The surface this nanobody covers has an exposed, mostly polar loop on one side and a helix carrying an arginine on the other, with an aromatic patch between them. It belongs to a methylated-DNA-[protein]-cysteine S-methyltransferase DNA binding domain-containing protein from Alteromonadales.

The target sequence: MIKHVESLSETDKLTPAERIWHTVRLIPPGKVAAYGKIADLAGLPGRARYVGYCLRNLPDSLTLPWHRVLLSSGQIAFKAGTPQAIRQQALLENEHVRVSNNRVNLTEFGWQPSLDVLLHELVF

The starting binder, a 115-residue nanobody: QLQLVESGGGLVQAGGSMRLSCAASRNIINALVGWHRQAPGKQRELVAKIENGIIGYADSVKGRFTISRDNTKNTVYLQMNSLKVEDTAVYYCAAEKNLFSPEYWGQGTQVTVSS

Modelled complex:
Amino acid sequence: MIKHVESLSETDKLTPAERIWHTVRLIPPGKVAAYGKIADLAGLPGRARYVGYCLRNLPDSLTLPWHRVLLSSGQIAFKAGTPQAIRQQALLENEHVRVSNNRVNLTEFGWQPSLDVLLHELVF
Amino acid sequence: QLQLVESGGGLVQAGGSMRLSCAASRNIINALVGWHRQAPGKQRELVAKIENGIIGYADSVKGRFTISRDNTKNTVYLQMNSLKVEDTAVYYCAAEKNLFSPEYWGQGTQVTVSS
């Protein structure tokens, strides 16, 4: 059975993994976020590696925009030229995110949640 | 658990058209969804795929088949036009929720193209 989160106050009750999944789901098309930024926004500073674990261990009820998640340098975490890196680049370019040398410019494409999102969706 | 159900198969004359549907029990908006087929005595082959608007086709069906998705219905379609006898196969829908997820498969729907 799928449980849903109905209000801002109910995000207080999310497990660390649920915070990560909720946060990643909020990254809009055309924007990206580093693993560490996602951990920070989810109230889990220093847990960038845990974000990677959570993305590998999605529950059946979720699909997430995993392709919008990058290393802190803006690089795709897969080695350039591999099928995985090529796939992620294609998904990003379909959203008009420029990828050059396996890297995205985070100053240009980095997700900065609006104040509304910070106050209503990312309170943990 | 994600479940996939194919429908729309059957018998059709060569040159005809048919649309297959793959209905998912869960949201598949970010999933990679593919149509595969297996003719008797042949290995299963990918025919078409869709992932967040990125579409690919096997050379043997390019220009004749069109994959599309209706996210409001959690359904992926395969429109098959100008059907040939060699398109006869069991057609399967498969989905991968992300890069590390196992693939989920439907039970398949038979498509038979008669001359």

All structures and outcomes here are computed predictions, and none has been checked in the lab. Residues are numbered sequentially along each chain, not by an antibody scheme. Each design is built on the best one so far, the baseline, and compared with it.

The first design is N30Y/K97G, which alters the binding loops CDR1 and CDR3. The binder's Asn30 rests against target Thr63 and Leu64, while its Lys97 lies against Asp60 and Thr63 and hydrogen-bonds to the backbone of Pro59, Asp60 and Leu62. Predicted affinity increases relative to the start, making this the baseline. Tyr30 extends its reach to target Pro65, whereas Gly97 only grazes Thr63 and Trp66. Contacts also appear elsewhere, including binder Arg26 against target Ser61. This comparison alone cannot separate the two mutations.

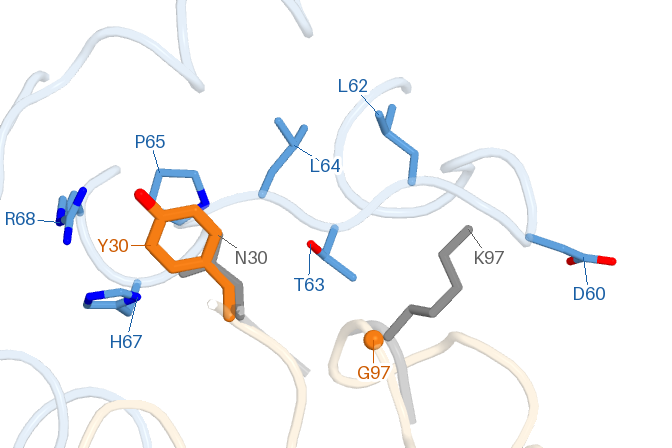
N30Y/K97G near target Asp60, Thr63, Leu64 and Pro65, with old side chains in gray, new ones in orange and target residues in blue. The close-ups each come from a single predicted structure, whose polar contacts are dashed; some don't hold up in repeat predictions, and the text doesn't count them.

N52R, in CDR2, replaces an asparagine that hydrogen-bonds to target His67 and Glu95 and, through its backbone, to Asn94. The predicted affinity trails the baseline's by a wide margin. The variant has no reliable docked position, but a plausible reading is that arginine is too long for this polar niche.

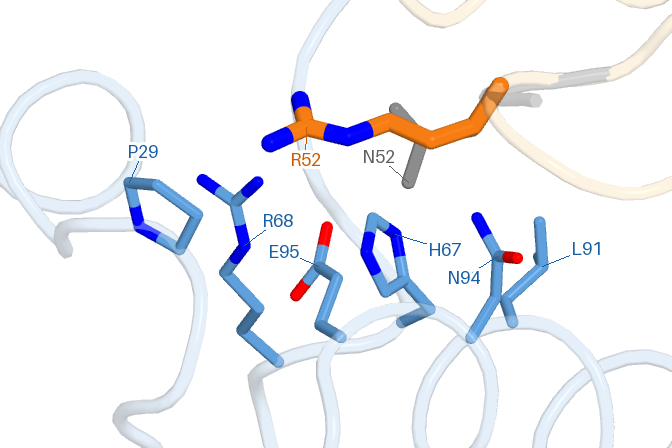
N52R overlaid on the earlier pose, with target His67, Arg68, Asn94 and Glu95.

I54V/Y104R changes binder Ile54, which sits against target Ala90, Leu91 and Asn94, and binder Tyr104, which touches and hydrogen-bonds to Asp60. Basically, the pair pushes predicted binding sharply downward. No convincing complex emerges, and the cost could come from trimming the isoleucine, losing the tyrosine, or both.

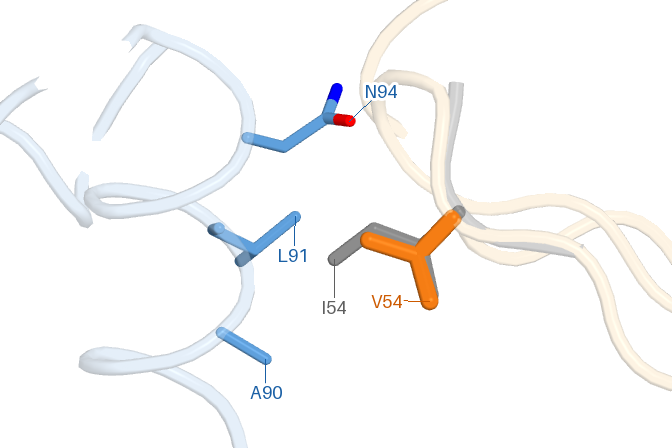
I54V overlaid on the earlier pose, with target Ala90, Leu91 and Asn94.

N98F puts a ring in CDR3, where Asn98 touches target Leu58 and Trp66. Modelled affinity roughly matches the baseline, so asparagine stays. Phe98 meets Leu55, Arg56 and Trp66 of the target, apparently trading one set of contacts for another of similar worth.

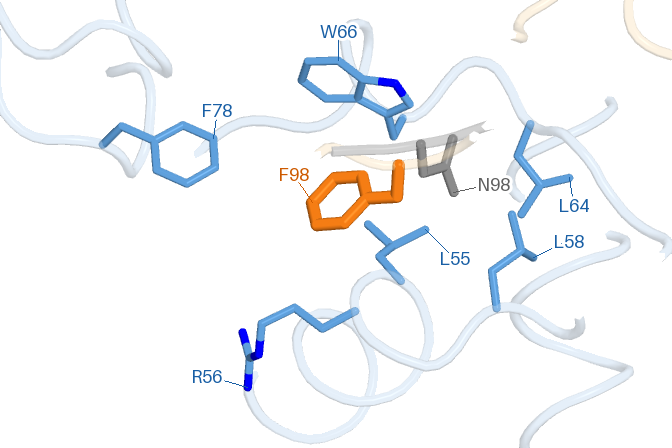
N98F among target Leu55, Arg56, Leu58 and Trp66.

G97E adds an acid where the binder's glycine hardly reaches target Thr63 and Trp66. The affinity computed for G97E falls far short of the baseline's. Its placement is uncertain, though repulsion from the nearby target Asp60 is a reasonable suspect.

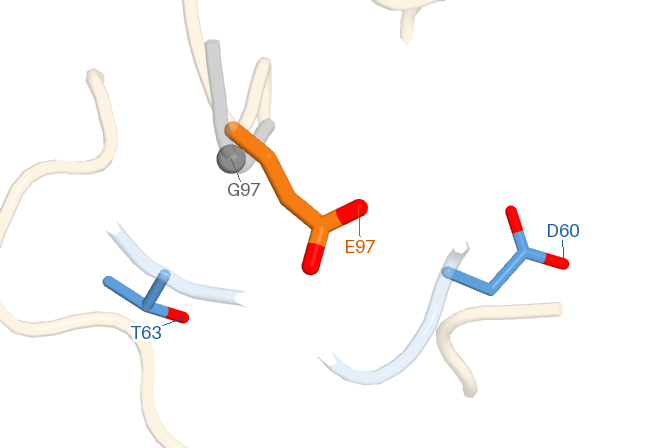
G97E beside target Asp60 and Thr63.

A31S adds a hydroxyl to a CDR1 alanine that just brushes target Thr63. This drives expected binding steeply down. There is no trustworthy pose, and so faint an original contact does not explain the loss.

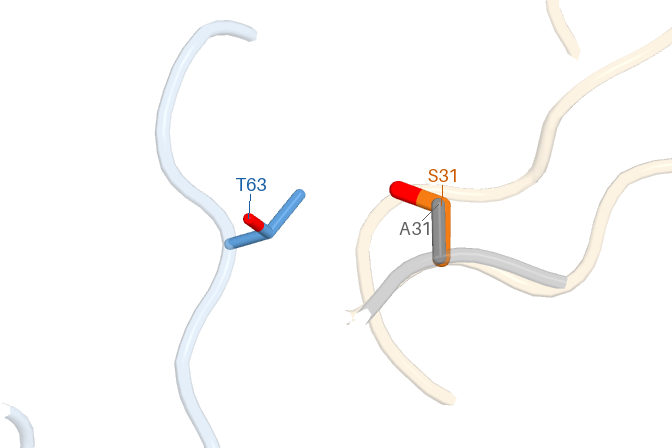
A31S overlaid on the earlier pose, with target Thr63.

E51D shortens a CDR2 glutamate that forms a salt bridge with target Arg87 and leans on Leu91. Predicted affinity decreases greatly relative to the baseline, and the binding geometry is left unresolved. Since the charge is unchanged, reach is the likely problem: one methylene less may leave the acid too far from the arginine.

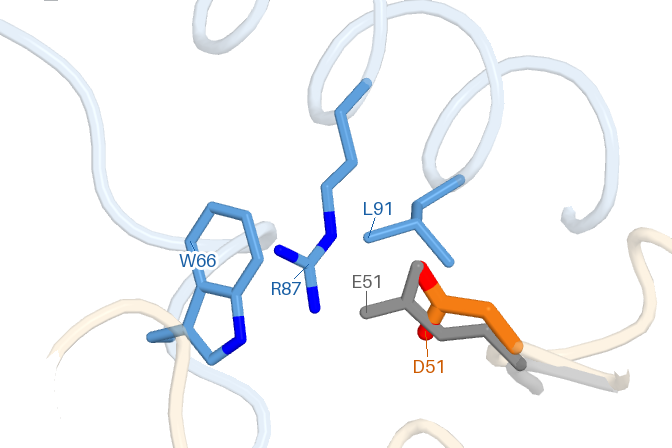
E51D overlaid on the earlier pose, with target Trp66, Arg87 and Leu91.

G97K returns the starting lysine in place of the glycine that skims target Thr63 and Trp66. The modelled affinity exceeds that of the baseline, and the mutation is carried forward. Lys97 again hydrogen-bonds to the target backbone at Pro59, Asp60 and Leu62, where carbonyl oxygens probably suit its positive tip. The new baseline differs from the start only by N30Y, so the tyrosine can now be credited with the first design's gain.

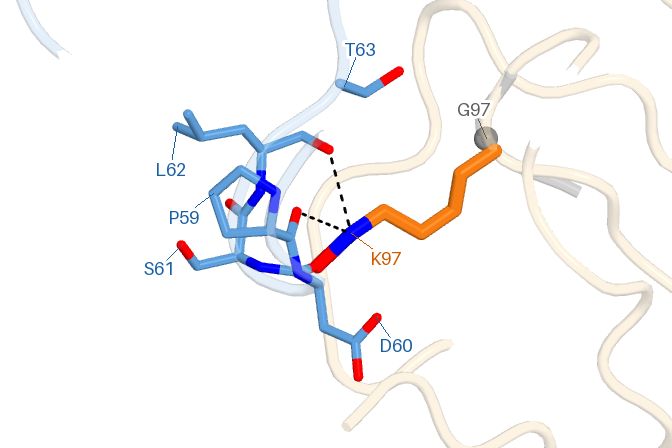
G97K beside the target loop from Pro59 to Thr63.

E96R reverses the charge of a CDR3 glutamate that also pairs with target Arg87. Basically, it sends predicted binding far downward. No dependable structure results, presumably because an attraction has become a repulsion between arginines.

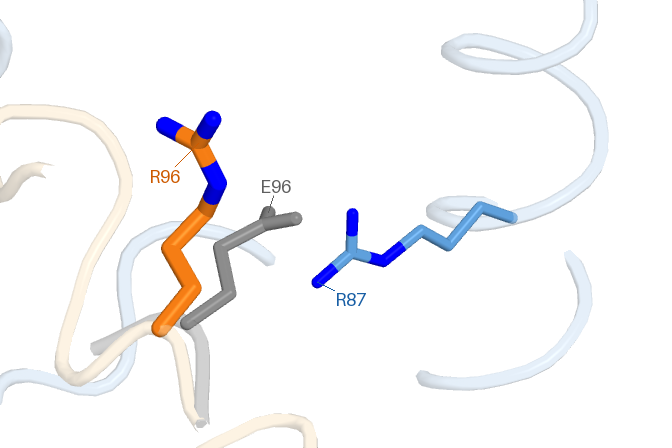
E96R overlaid on the earlier pose, with target Arg87.

L99P replaces a CDR3 leucine lying against target Trp66, Phe78, Gln84 and Arg87. Computed affinity increases greatly, and this design becomes the baseline. Pro99 keeps only the aromatic partners, Trp66 and Phe78. Elsewhere, binder Asn27 gains a hydrogen bond to target Thr63, while those from binder Asn52 to Asn94 and from Lys97 to Leu62 disappear. The contacts alone do not account for the gain. Proline restricts the backbone, so it may hold CDR3 in a shape that fits.

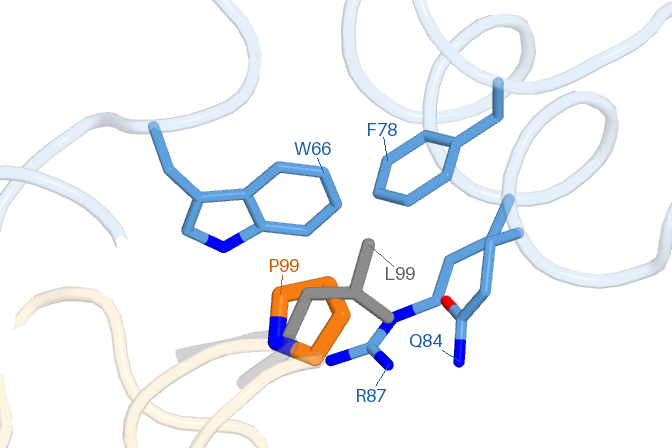
L99P with target Trp66, Phe78, Gln84 and Arg87.

I29E swaps out a CDR1 isoleucine that scarcely meets target Thr63. The affinity predicted for I29E tops the baseline's, so it is kept too. Glu29 hydrogen-bonds to Thr63 through its backbone, and binder Asn98 gains a hydrogen bond to the backbone of target Leu55. The acid forms no salt bridge, which suggests that the benefit lies in how the loops settle.

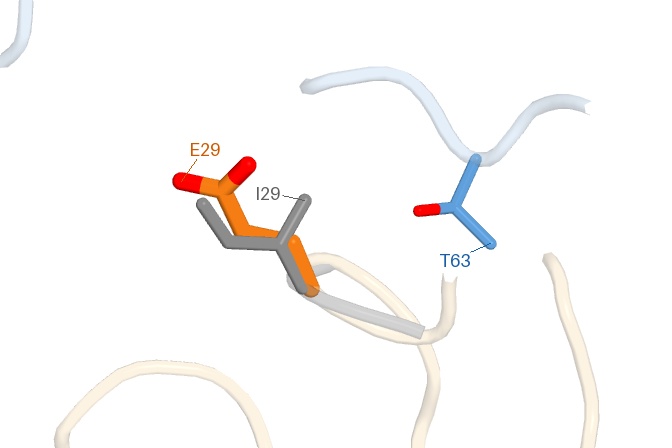
I29E next to target Thr63.

L32V shortens a CDR1 leucine in marginal contact with target Arg87. This pushes modelled binding downward. Val32 is still at the fringe of Arg87, binder Glu51 now presses against that arginine, and Asn98 loses its bond to target Leu55. A shorter, beta-branched side chain may support the neighboring loops less well.

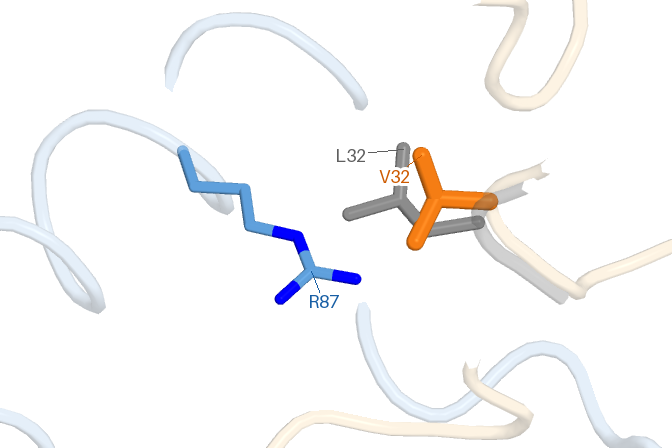
L32V next to target Arg87.

L32M gives the same leucine, at the edge of target Arg87, a longer and more flexible replacement. Predicted affinity is about level with the baseline, which keeps leucine. Met32 makes fuller contact with Arg87, but that seems to add little.

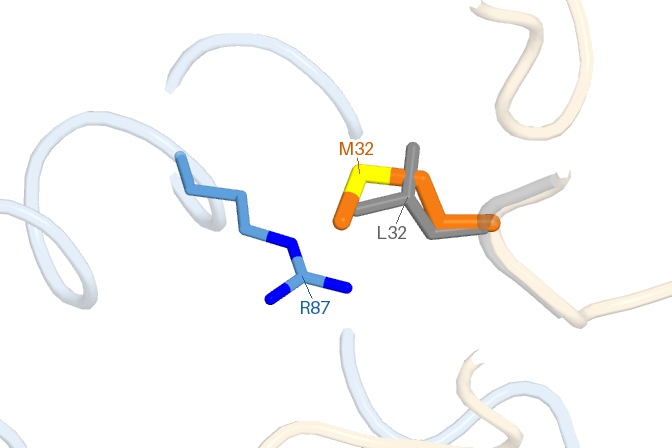
L32M next to target Arg87.

P99W places a large aromatic group where the binder's proline meets target Trp66 and Phe78. Its expected affinity trails that of the baseline. Trp99 keeps both partners and adds Leu55 and Arg56, but binder Phe100 loses touch with target Phe78. Like leucine, tryptophan touches more of the target than proline and fares worse, perhaps because it frees the backbone, and it may also crowd its neighbor.

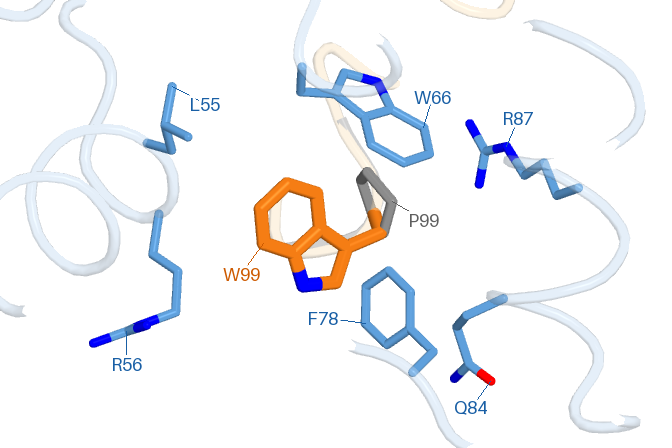
P99W among target Leu55, Arg56, Trp66 and Phe78.

F100E exchanges a CDR3 ring resting on target Arg56 and Phe78 for an acid. Basically, it moves predicted binding down. Glu100 still touches Arg56 but forms no salt bridge, so the lost aromatic contact with Phe78 probably goes uncompensated.

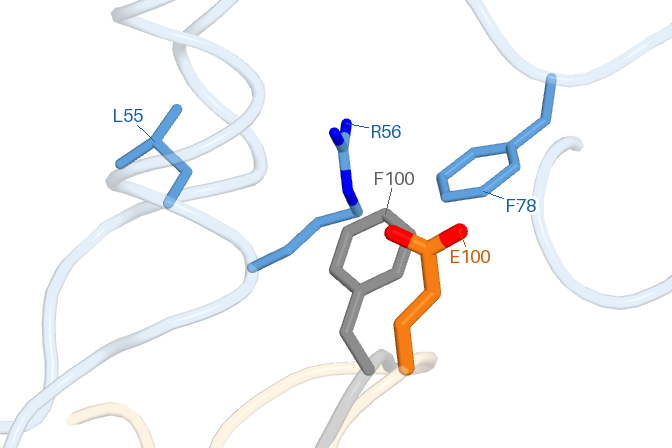
F100E with target Leu55, Arg56 and Phe78.

Y30F removes the hydroxyl from binder Tyr30, which covers target Thr63, Leu64 and Pro65 and hydrogen-bonds to Thr63 through its backbone. Computed affinity is essentially matched to the baseline, and tyrosine stays. Phe30 preserves all these contacts, implying that the ring does the work.

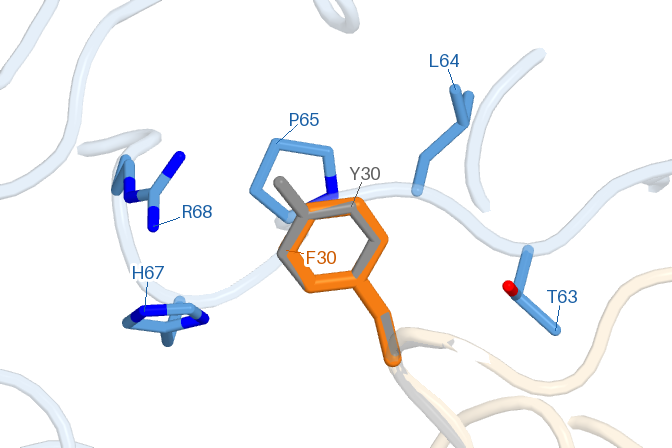
Y30F against target Thr63, Leu64 and Pro65.

L32G strips the side chain from binder Leu32, which only brushes target Arg87. The predicted affinity falls below the baseline's. Gly32 is similarly peripheral, so target contacts offer no explanation. With methionine tolerated and valine not, this position may need enough bulk to brace the binder's own loops.

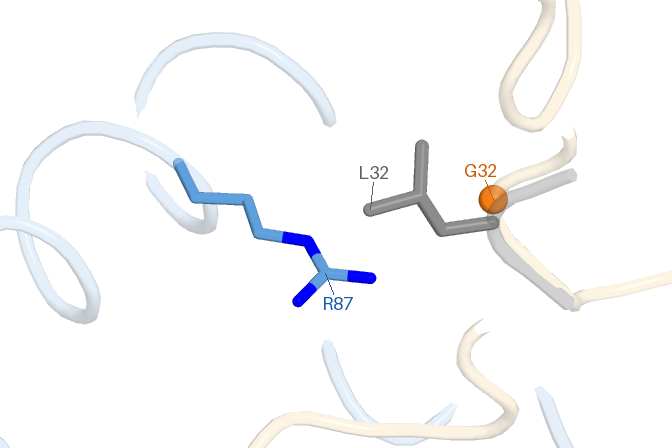
L32G next to target Arg87.

The best design overall is I29E/N30Y/L99P, with a confidently modelled interface and predicted binding far better than the start's.

Its sequence: QLQLVESGGGLVQAGGSMRLSCAASRNIEYALVGWHRQAPGKQRELVAKIENGIIGYADSVKGRFTISRDNTKNTVYLQMNSLKVEDTAVYYCAAEKNPFSPEYWGQGTQVTVSS

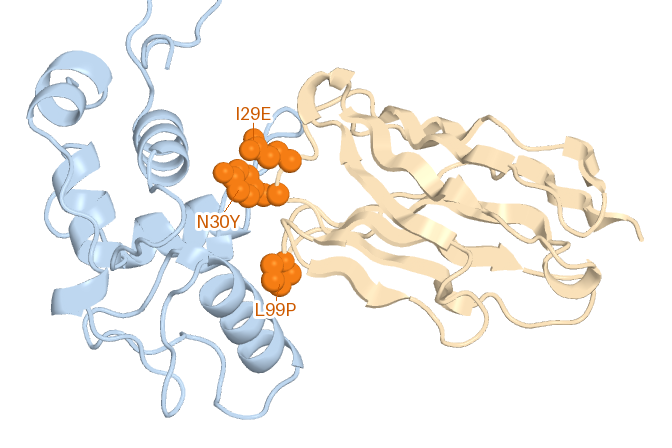
The whole final complex, with the target in pale blue, the binder in pale orange and the I29E/N30Y/L99P side chains as orange spheres.

So what does this target want from a binder? Along its exposed loop, the predictions favor an aromatic ring at binder position 30, either tyrosine or phenylalanine, lying over target Thr63, Leu64 and Pro65. They also favor glutamate over isoleucine at binder position 29, and lysine at 97, which in the final model bonds to the backbone of target Pro59 and forms a salt bridge with Asp60.

On the helix, they favor the binder's Glu51 and Glu96 around target Arg87, with its Asn52 and Ile54 beside target Leu91. At the aromatic patch of Trp66 and Phe78, they favor proline at binder position 99 and phenylalanine at 100, while 98 accepts asparagine or phenylalanine. At the margin, alanine suits binder position 31, and leucine or methionine suits 32.

The predictions argue against an acid at binder position 97 or 100, arginine at 52 or 96, a shorter acid at 51, serine at 31 and a small side chain at 32. Bulk added just to touch more of the target brings no predicted gain at 32 or 98, and at 99 it carries a cost.